The target is a YxcD family protein from Alicyclobacillus.

Target sequence: MFGRNRRDFELSEPDIADACCDFIANRLGCMPQDVLVQLTFSDEDGFGAEITVRGIREKPMQQLDLIDAIQEYVADRDRFRGGDSGVTHVELQFAEHRGVYAIVQFL

Starting minibinder sequence: DELSEAEKKIAIKILKSNVRNLFRFVKKILDKVDDDESDEIKKMAKKIQKNYDELKEFYNKHKDDDDDDVYKKLMSLYATLMALLQEFVRLKQ

However plausible they seem, all the structures and binding effects described here are computed predictions, not measurements.

The first mutant changes methionine 82 to glutamine and leucine 85 to aspartate, both in the binder's third helix. The starting sequence, which serves as the working design, has no reliable placement on the target, so neither residue has a known partner. The mutant is predicted to underperform the working design. Its placement is also uncertain. Two hydrophobic side chains have become polar, and aspartate is a poor helix former, so the helix may suffer.

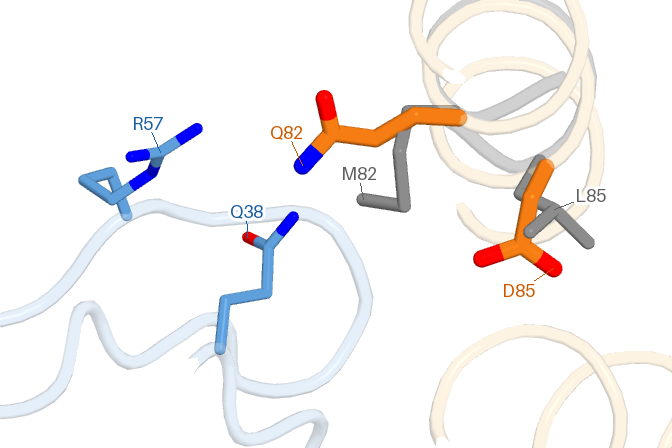
Methionine 82 to glutamine and leucine 85 to aspartate, with the old binder overlaid on the new pose, showing old side chains in gray, new ones in orange and target Gln38 and Arg57 in blue. In every panel, a dashed line is a polar contact in that particular model; the description keeps to bonds found in a majority of the models.

The next mutant pairs methionine 82 to glutamine with valine 89 to serine, again in the third helix and without established contacts. Carrying these mutations, the binder is predicted to attach less firmly. No dependable pose emerges. Lost hydrophobic surface may again be responsible, but Gln82 has a companion mutation both times and cannot be blamed alone.

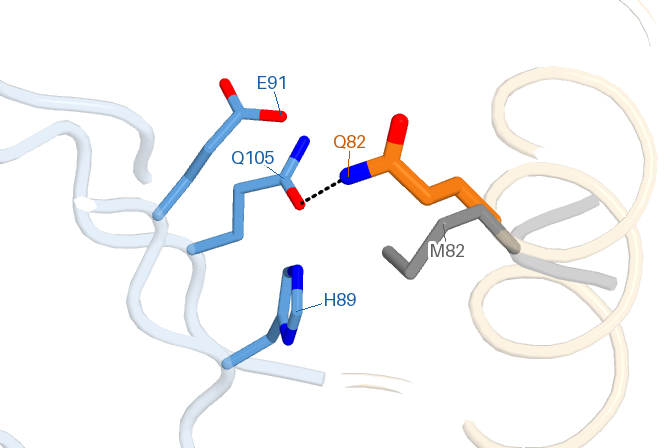
Methionine 82 to glutamine, with target His89, Glu91 and Gln105.

In the first helix, asparagine 18 to tyrosine replaces a small amide whose partners are undetermined. With tyrosine installed, the binder is expected to prove inferior. The model still cannot place it, but this single mutation suggests that the position favors a compact side chain over a bulky ring.

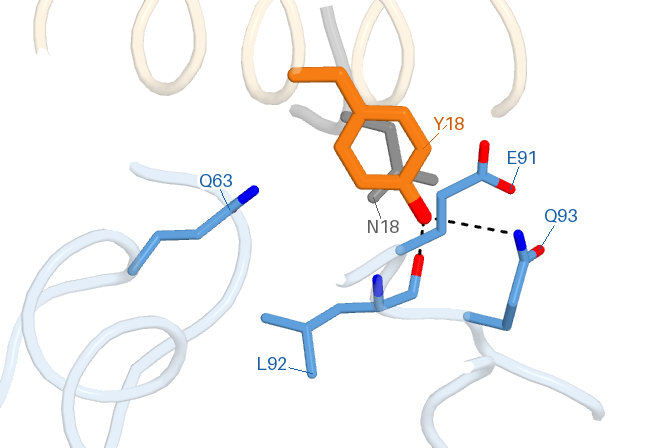
Asparagine 18 to tyrosine, with target Gln63, Glu91, Leu92 and Gln93.

Isoleucine 14 to phenylalanine, in the first helix, comes with alanine 79 to glutamate, in the third. Neither original residue has an assignable contact. The working design is predicted to outperform this mutant. The pose remains unresolved, leaving open whether the larger ring or the added charge is the difficulty.

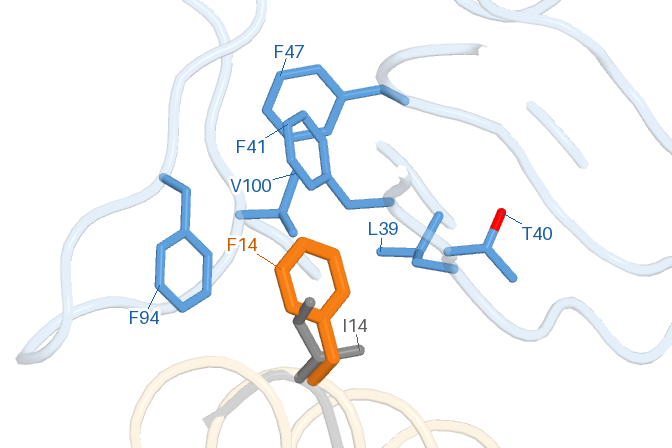
Isoleucine 14 to phenylalanine, with the old binder overlaid on the new pose and target Phe41, Phe47 and Phe94 among the residues drawn.

Another mutant combines lysine 28 to alanine in the first helix with leucine 85 to methionine in the third, both at sites with unknown partners. Carrying this pair, the binder is expected to hold the target less firmly. No trustworthy contacts explain why. One mutation removes a positive charge, while the other exchanges a branched hydrophobic side chain for a more flexible one.

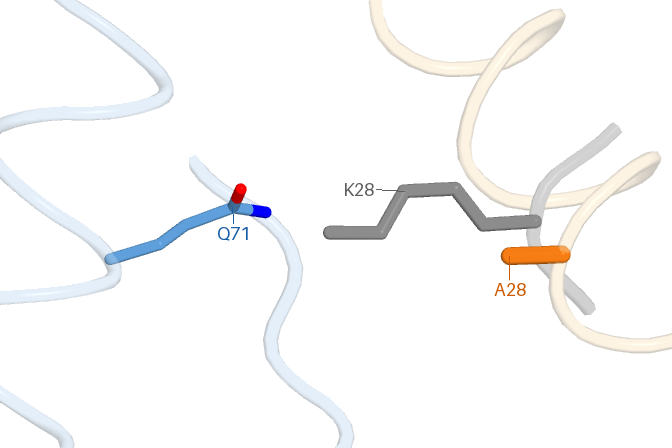
Lysine 28 to alanine, with target Gln71.

Tyrosine 78 to asparagine alters a third-helix residue with no defined contact so far. With asparagine installed, the design is predicted to be a poorer binder. Its position on the target stays uncertain. Asparagine can still form hydrogen bonds, but it lacks tyrosine's reach and broad packing surface, either of which may matter.

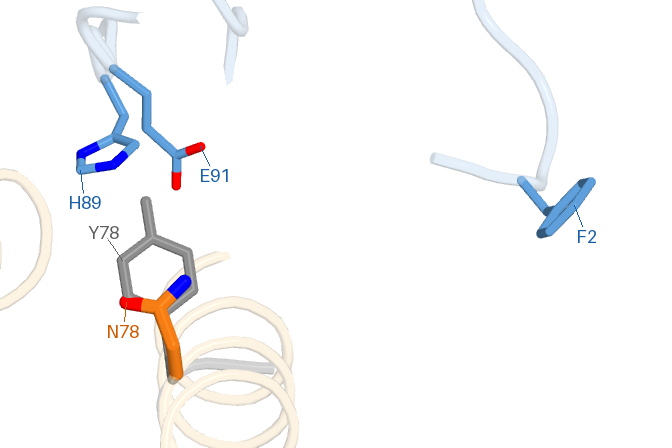
Tyrosine 78 to asparagine, with target Phe2, His89 and Glu91.

Glutamate 7 to lysine and isoleucine 14 to threonine both fall in the first helix, where contacts are unsettled. Compared with the working design, the mutant is predicted to fall short. It too lacks a credible pose. Threonine keeps isoleucine's branching but is smaller and more polar, and the accompanying charge reversal prevents a clean reading of that change.

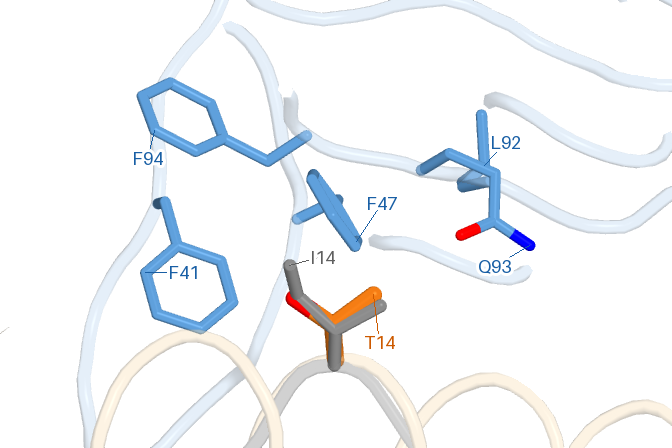
Isoleucine 14 to threonine, with target Phe41, Phe47, Leu92, Gln93 and Phe94.

The same helix next receives isoleucine 14 to asparagine and isoleucine 29 to tyrosine. What either isoleucine touches is unclear. Carrying both mutations, the binder is modelled as attaching less firmly. No clear binding mode appears. Isoleucine packs well in nonpolar surroundings, and an amide or a large ring might disturb such packing, whether within the binder or against the target.

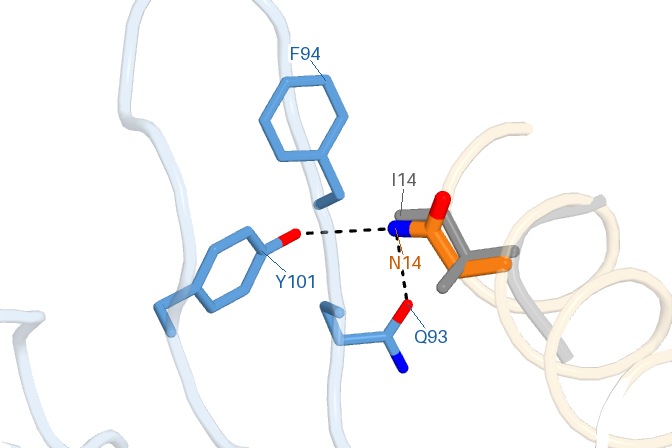
Isoleucine 14 to asparagine, with the old binder overlaid on the new pose and target Gln93, Phe94 and Tyr101.

Lysine 13 to glutamate reverses the charge of a first-helix residue with no identified partner. With glutamate installed, the binder is expected to prove roughly equivalent, and the working design is retained. The pose is still in doubt. Both residues suit a helix, and their charge seems to matter little in this background.

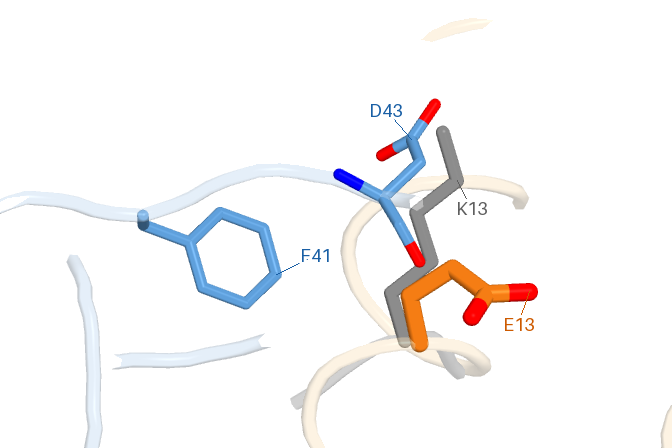
Lysine 13 to glutamate, with target Phe41 and Asp43.

Leucine 22 to isoleucine, in the first helix, accompanies valine 89 to glutamate, in the third. Neither starting residue can be matched to a target surface. The mutant is predicted to trail the working design, and its own placement is unreliable. As with serine, a polar replacement for Val89 is part of an unfavorable pair, which hints at a hydrophobic preference without isolating it.

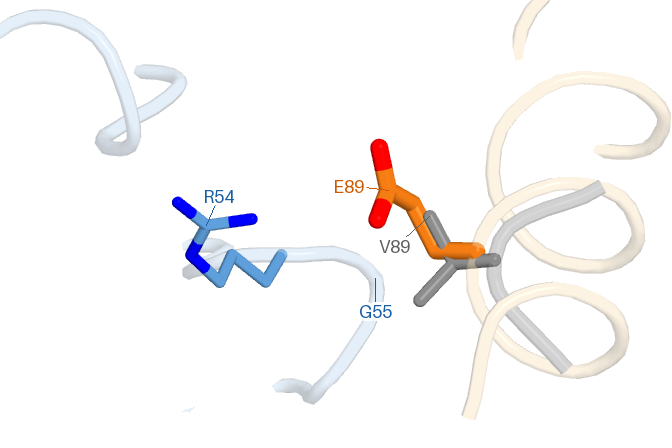
Valine 89 to glutamate, with the old binder overlaid on the new pose and target Arg54 and Gly55.

Asparagine 18 to histidine is tried with methionine 75 to leucine, in the first and third helices respectively, where partners remain unknown. Carrying these mutations, the binder is predicted to grip less firmly. There is no secure pose to inspect. Histidine, like tyrosine, may be too bulky at position 18, although the branched Leu75 could also contribute.

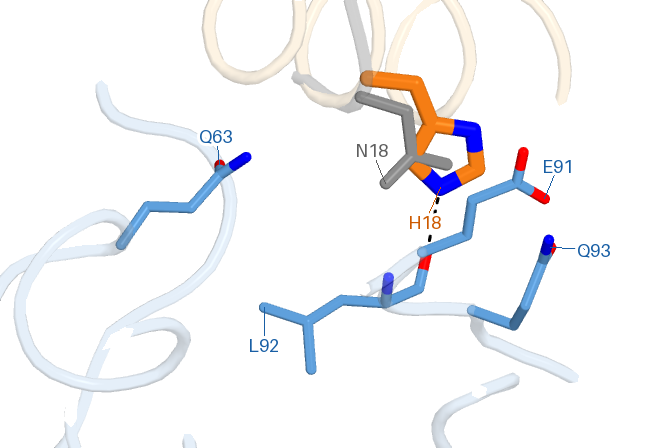
Asparagine 18 to histidine, with target Gln63, Glu91, Leu92 and Gln93.

Tyrosine 78 to tryptophan enlarges a third-helix side chain whose contacts are still undefined. With tryptophan installed, the binder is expected to be inferior. The complex stays unresolved. Since a smaller and a larger replacement each fare worse alone, the position probably favors tyrosine's particular shape or its hydroxyl.

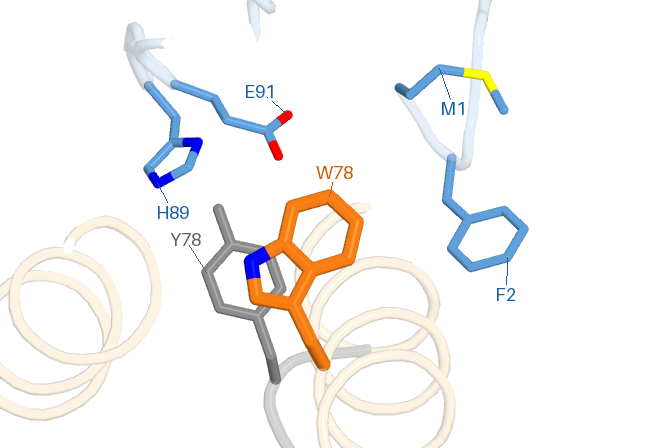
Tyrosine 78 to tryptophan, with target Met1, Phe2, His89 and Glu91.

Serine 17 to alanine removes a hydroxyl from a first-helix residue with no known partner. The mutant is predicted to outperform the working design by a wide margin, and it takes over that role. The binder now has a well-defined pose, in which Ala17 rests against the target's Phe47 and its backbone forms a hydrogen bond with the target's Gln63. A methyl group probably suits this aromatic surface better than a hydroxyl, which is costly to bury without a partner. Alanine also favors helices more than serine does and may steady this segment.

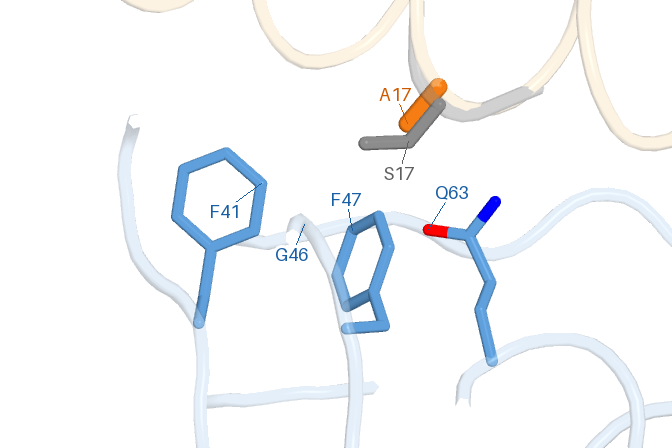
Serine 17 to alanine, with target Phe41, Gly46, Phe47 and Gln63.

On this background come lysine 13 to alanine and glutamine 93 to asparagine. Lys13 lies against the target's Asp43 and forms a salt bridge with it, while the binder's Gln93, in the terminal loop, only grazes target Leu107. Carrying both mutations, the binder is predicted to attach more firmly, and this mutant becomes the working design. Ala13 still meets Asp43, without the salt bridge, and Asn93 brushes target Asp84 and Ser85. The bridge thus appears dispensable, consistent with the earlier tolerance of glutamate. Alanine may help by favoring the helix, but the contacts do not explain the gain, and neither mutation can claim it alone.

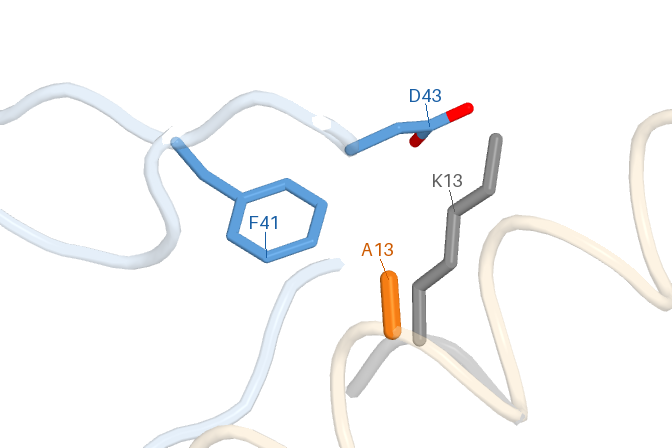
Lysine 13 to alanine, with target Phe41 and Asp43.

Isoleucine 14 to lysine and asparagine 21 to valine both alter the first helix. Ile14 nestles against target Phe41, Phe47, Gln93 and Phe94, while Asn21 lies along target Gln63 and Ile67 and hydrogen-bonds to Gln63. With these mutations installed, the binder is expected to prove greatly inferior.

Lys14 keeps Phe41 and Phe94 and forms a hydrogen bond to the latter's backbone, but loses Phe47 and Gln93. Val21 keeps its neighbors but not the hydrogen bond. Elsewhere, the binder's Leu22 gains contact with target His89, and its Val89 leaves target Val87. A charge among aromatic rings and the lost bond to Gln63 are both plausible costs. Phenylalanine, threonine and asparagine at position 14 also appear in poorer mutants, suggesting that isoleucine's shape and hydrophobicity both count, though none of these replacements is tested alone.

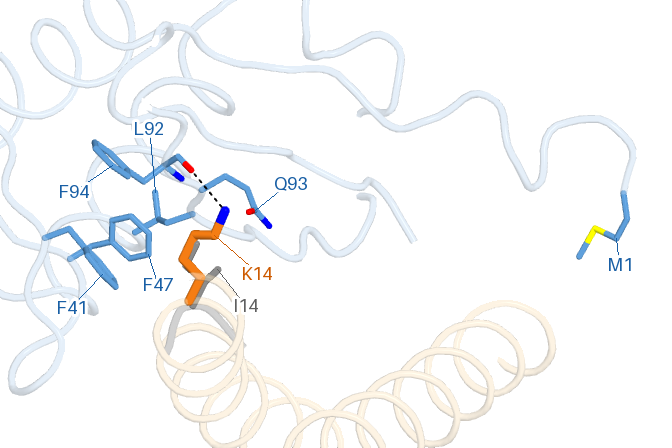
Isoleucine 14 to lysine, with target Phe41, Phe47, Leu92, Gln93 and Phe94 among the residues drawn.

Glutamate 40 to lysine reverses a charge in the second helix, at a residue with no persistent target contact. The mutant is predicted to roughly match the working design, which stays in place. Lys40 also makes no lasting contact, probably explaining the tolerance. The hydrogen bond from the binder's Tyr78 to target Glu91 disappears, so that bond may not be essential by itself.

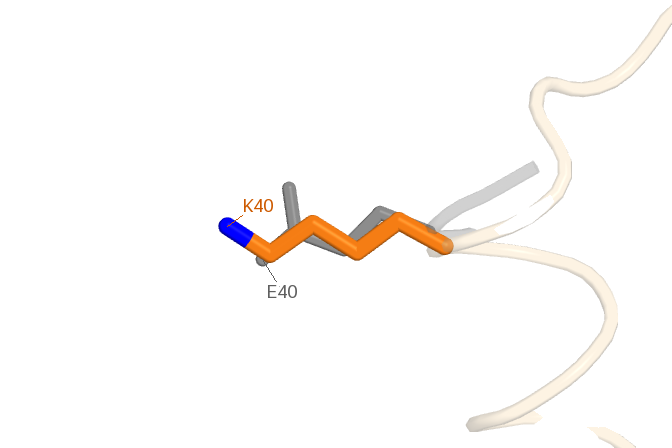
Glutamate 40 to lysine, with no target residue near enough to be drawn.

Tyrosine 78 to phenylalanine and methionine 82 to valine lie a turn apart in the third helix. Tyr78 presses against target Phe2 and hydrogen-bonds to target His89 and Glu91, and Met82 rests on His89. Carrying this pair, the binder is predicted to attach far less firmly. Phe78 touches Glu91 but loses the hydrogen bonds and the contact with Phe2. The shorter Val82 scarcely reaches target His89 and Gln105, and the binder's Val89 again parts from target Val87. Both mutations loosen contact with His89, so they may share the cost. The result fits the preference for tyrosine suggested by the asparagine and tryptophan mutants.

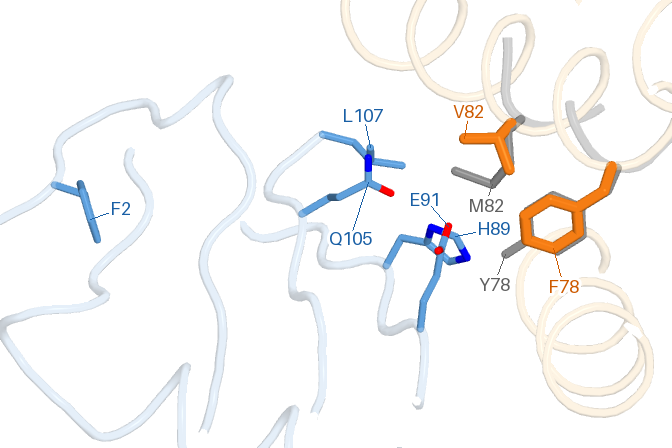
Tyrosine 78 to phenylalanine and methionine 82 to valine, with target Phe2, His89, Glu91, Gln105 and Leu107.

The best design overall carries serine 17 to alanine, lysine 13 to alanine and glutamine 93 to asparagine. It is predicted to bind far better than the start, with a confidently modelled interface.

Final sequence: DELSEAEKKIAIAILKANVRNLFRFVKKILDKVDDDESDEIKKMAKKIQKNYDELKEFYNKHKDDDDDDVYKKLMSLYATLMALLQEFVRLKN

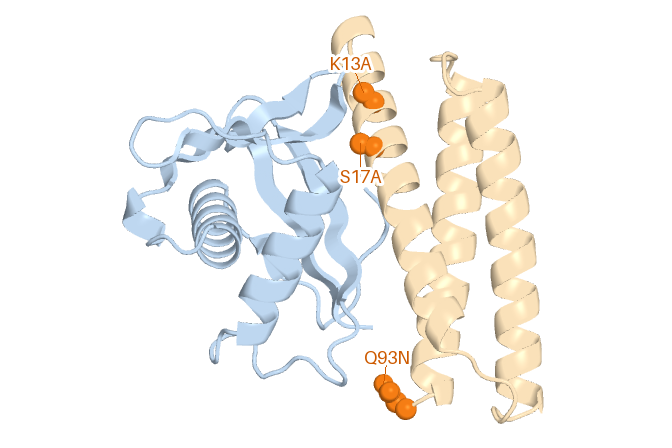
The final complex, with the target in pale blue, the binder in pale orange and side chains that differ from the start as orange spheres.

Against this target, the predictions favor an interface carried by the binder's first and third helices. The clearest preference is for small, nonpolar alanine at position 17, against target Phe47, with Ile14 beside it on the patch formed by Phe41, Phe47 and Phe94. Compact amides suit binder positions 18 and 21, which hydrogen-bond to the target's Leu92 backbone and Gln63 respectively. Arg24 and Lys28 supply positive charge to target Asp68, and Phe25 covers target Val87, Thr88, His89 and Leu107, although none of these binder residues is tested alone.

Target Phe2 is met by the binder's Leu15, Asn18, Met75 and Tyr78. The third helix appears best served by tyrosine at 78, whose hydroxyl reaches target His89 and Glu91, a long hydrophobic side chain at 82 against His89, and a nonpolar one at 89 against target Val87 and Leu107. Binder position 13 needs no positive charge, and position 40 accepts either charge. The predictions discourage a hydroxyl at 17, a bulky ring at 18 and replacement of Tyr78. More tentatively, since the evidence comes from paired mutations, they discourage polar or charged side chains at 14, 82, 85 and 89.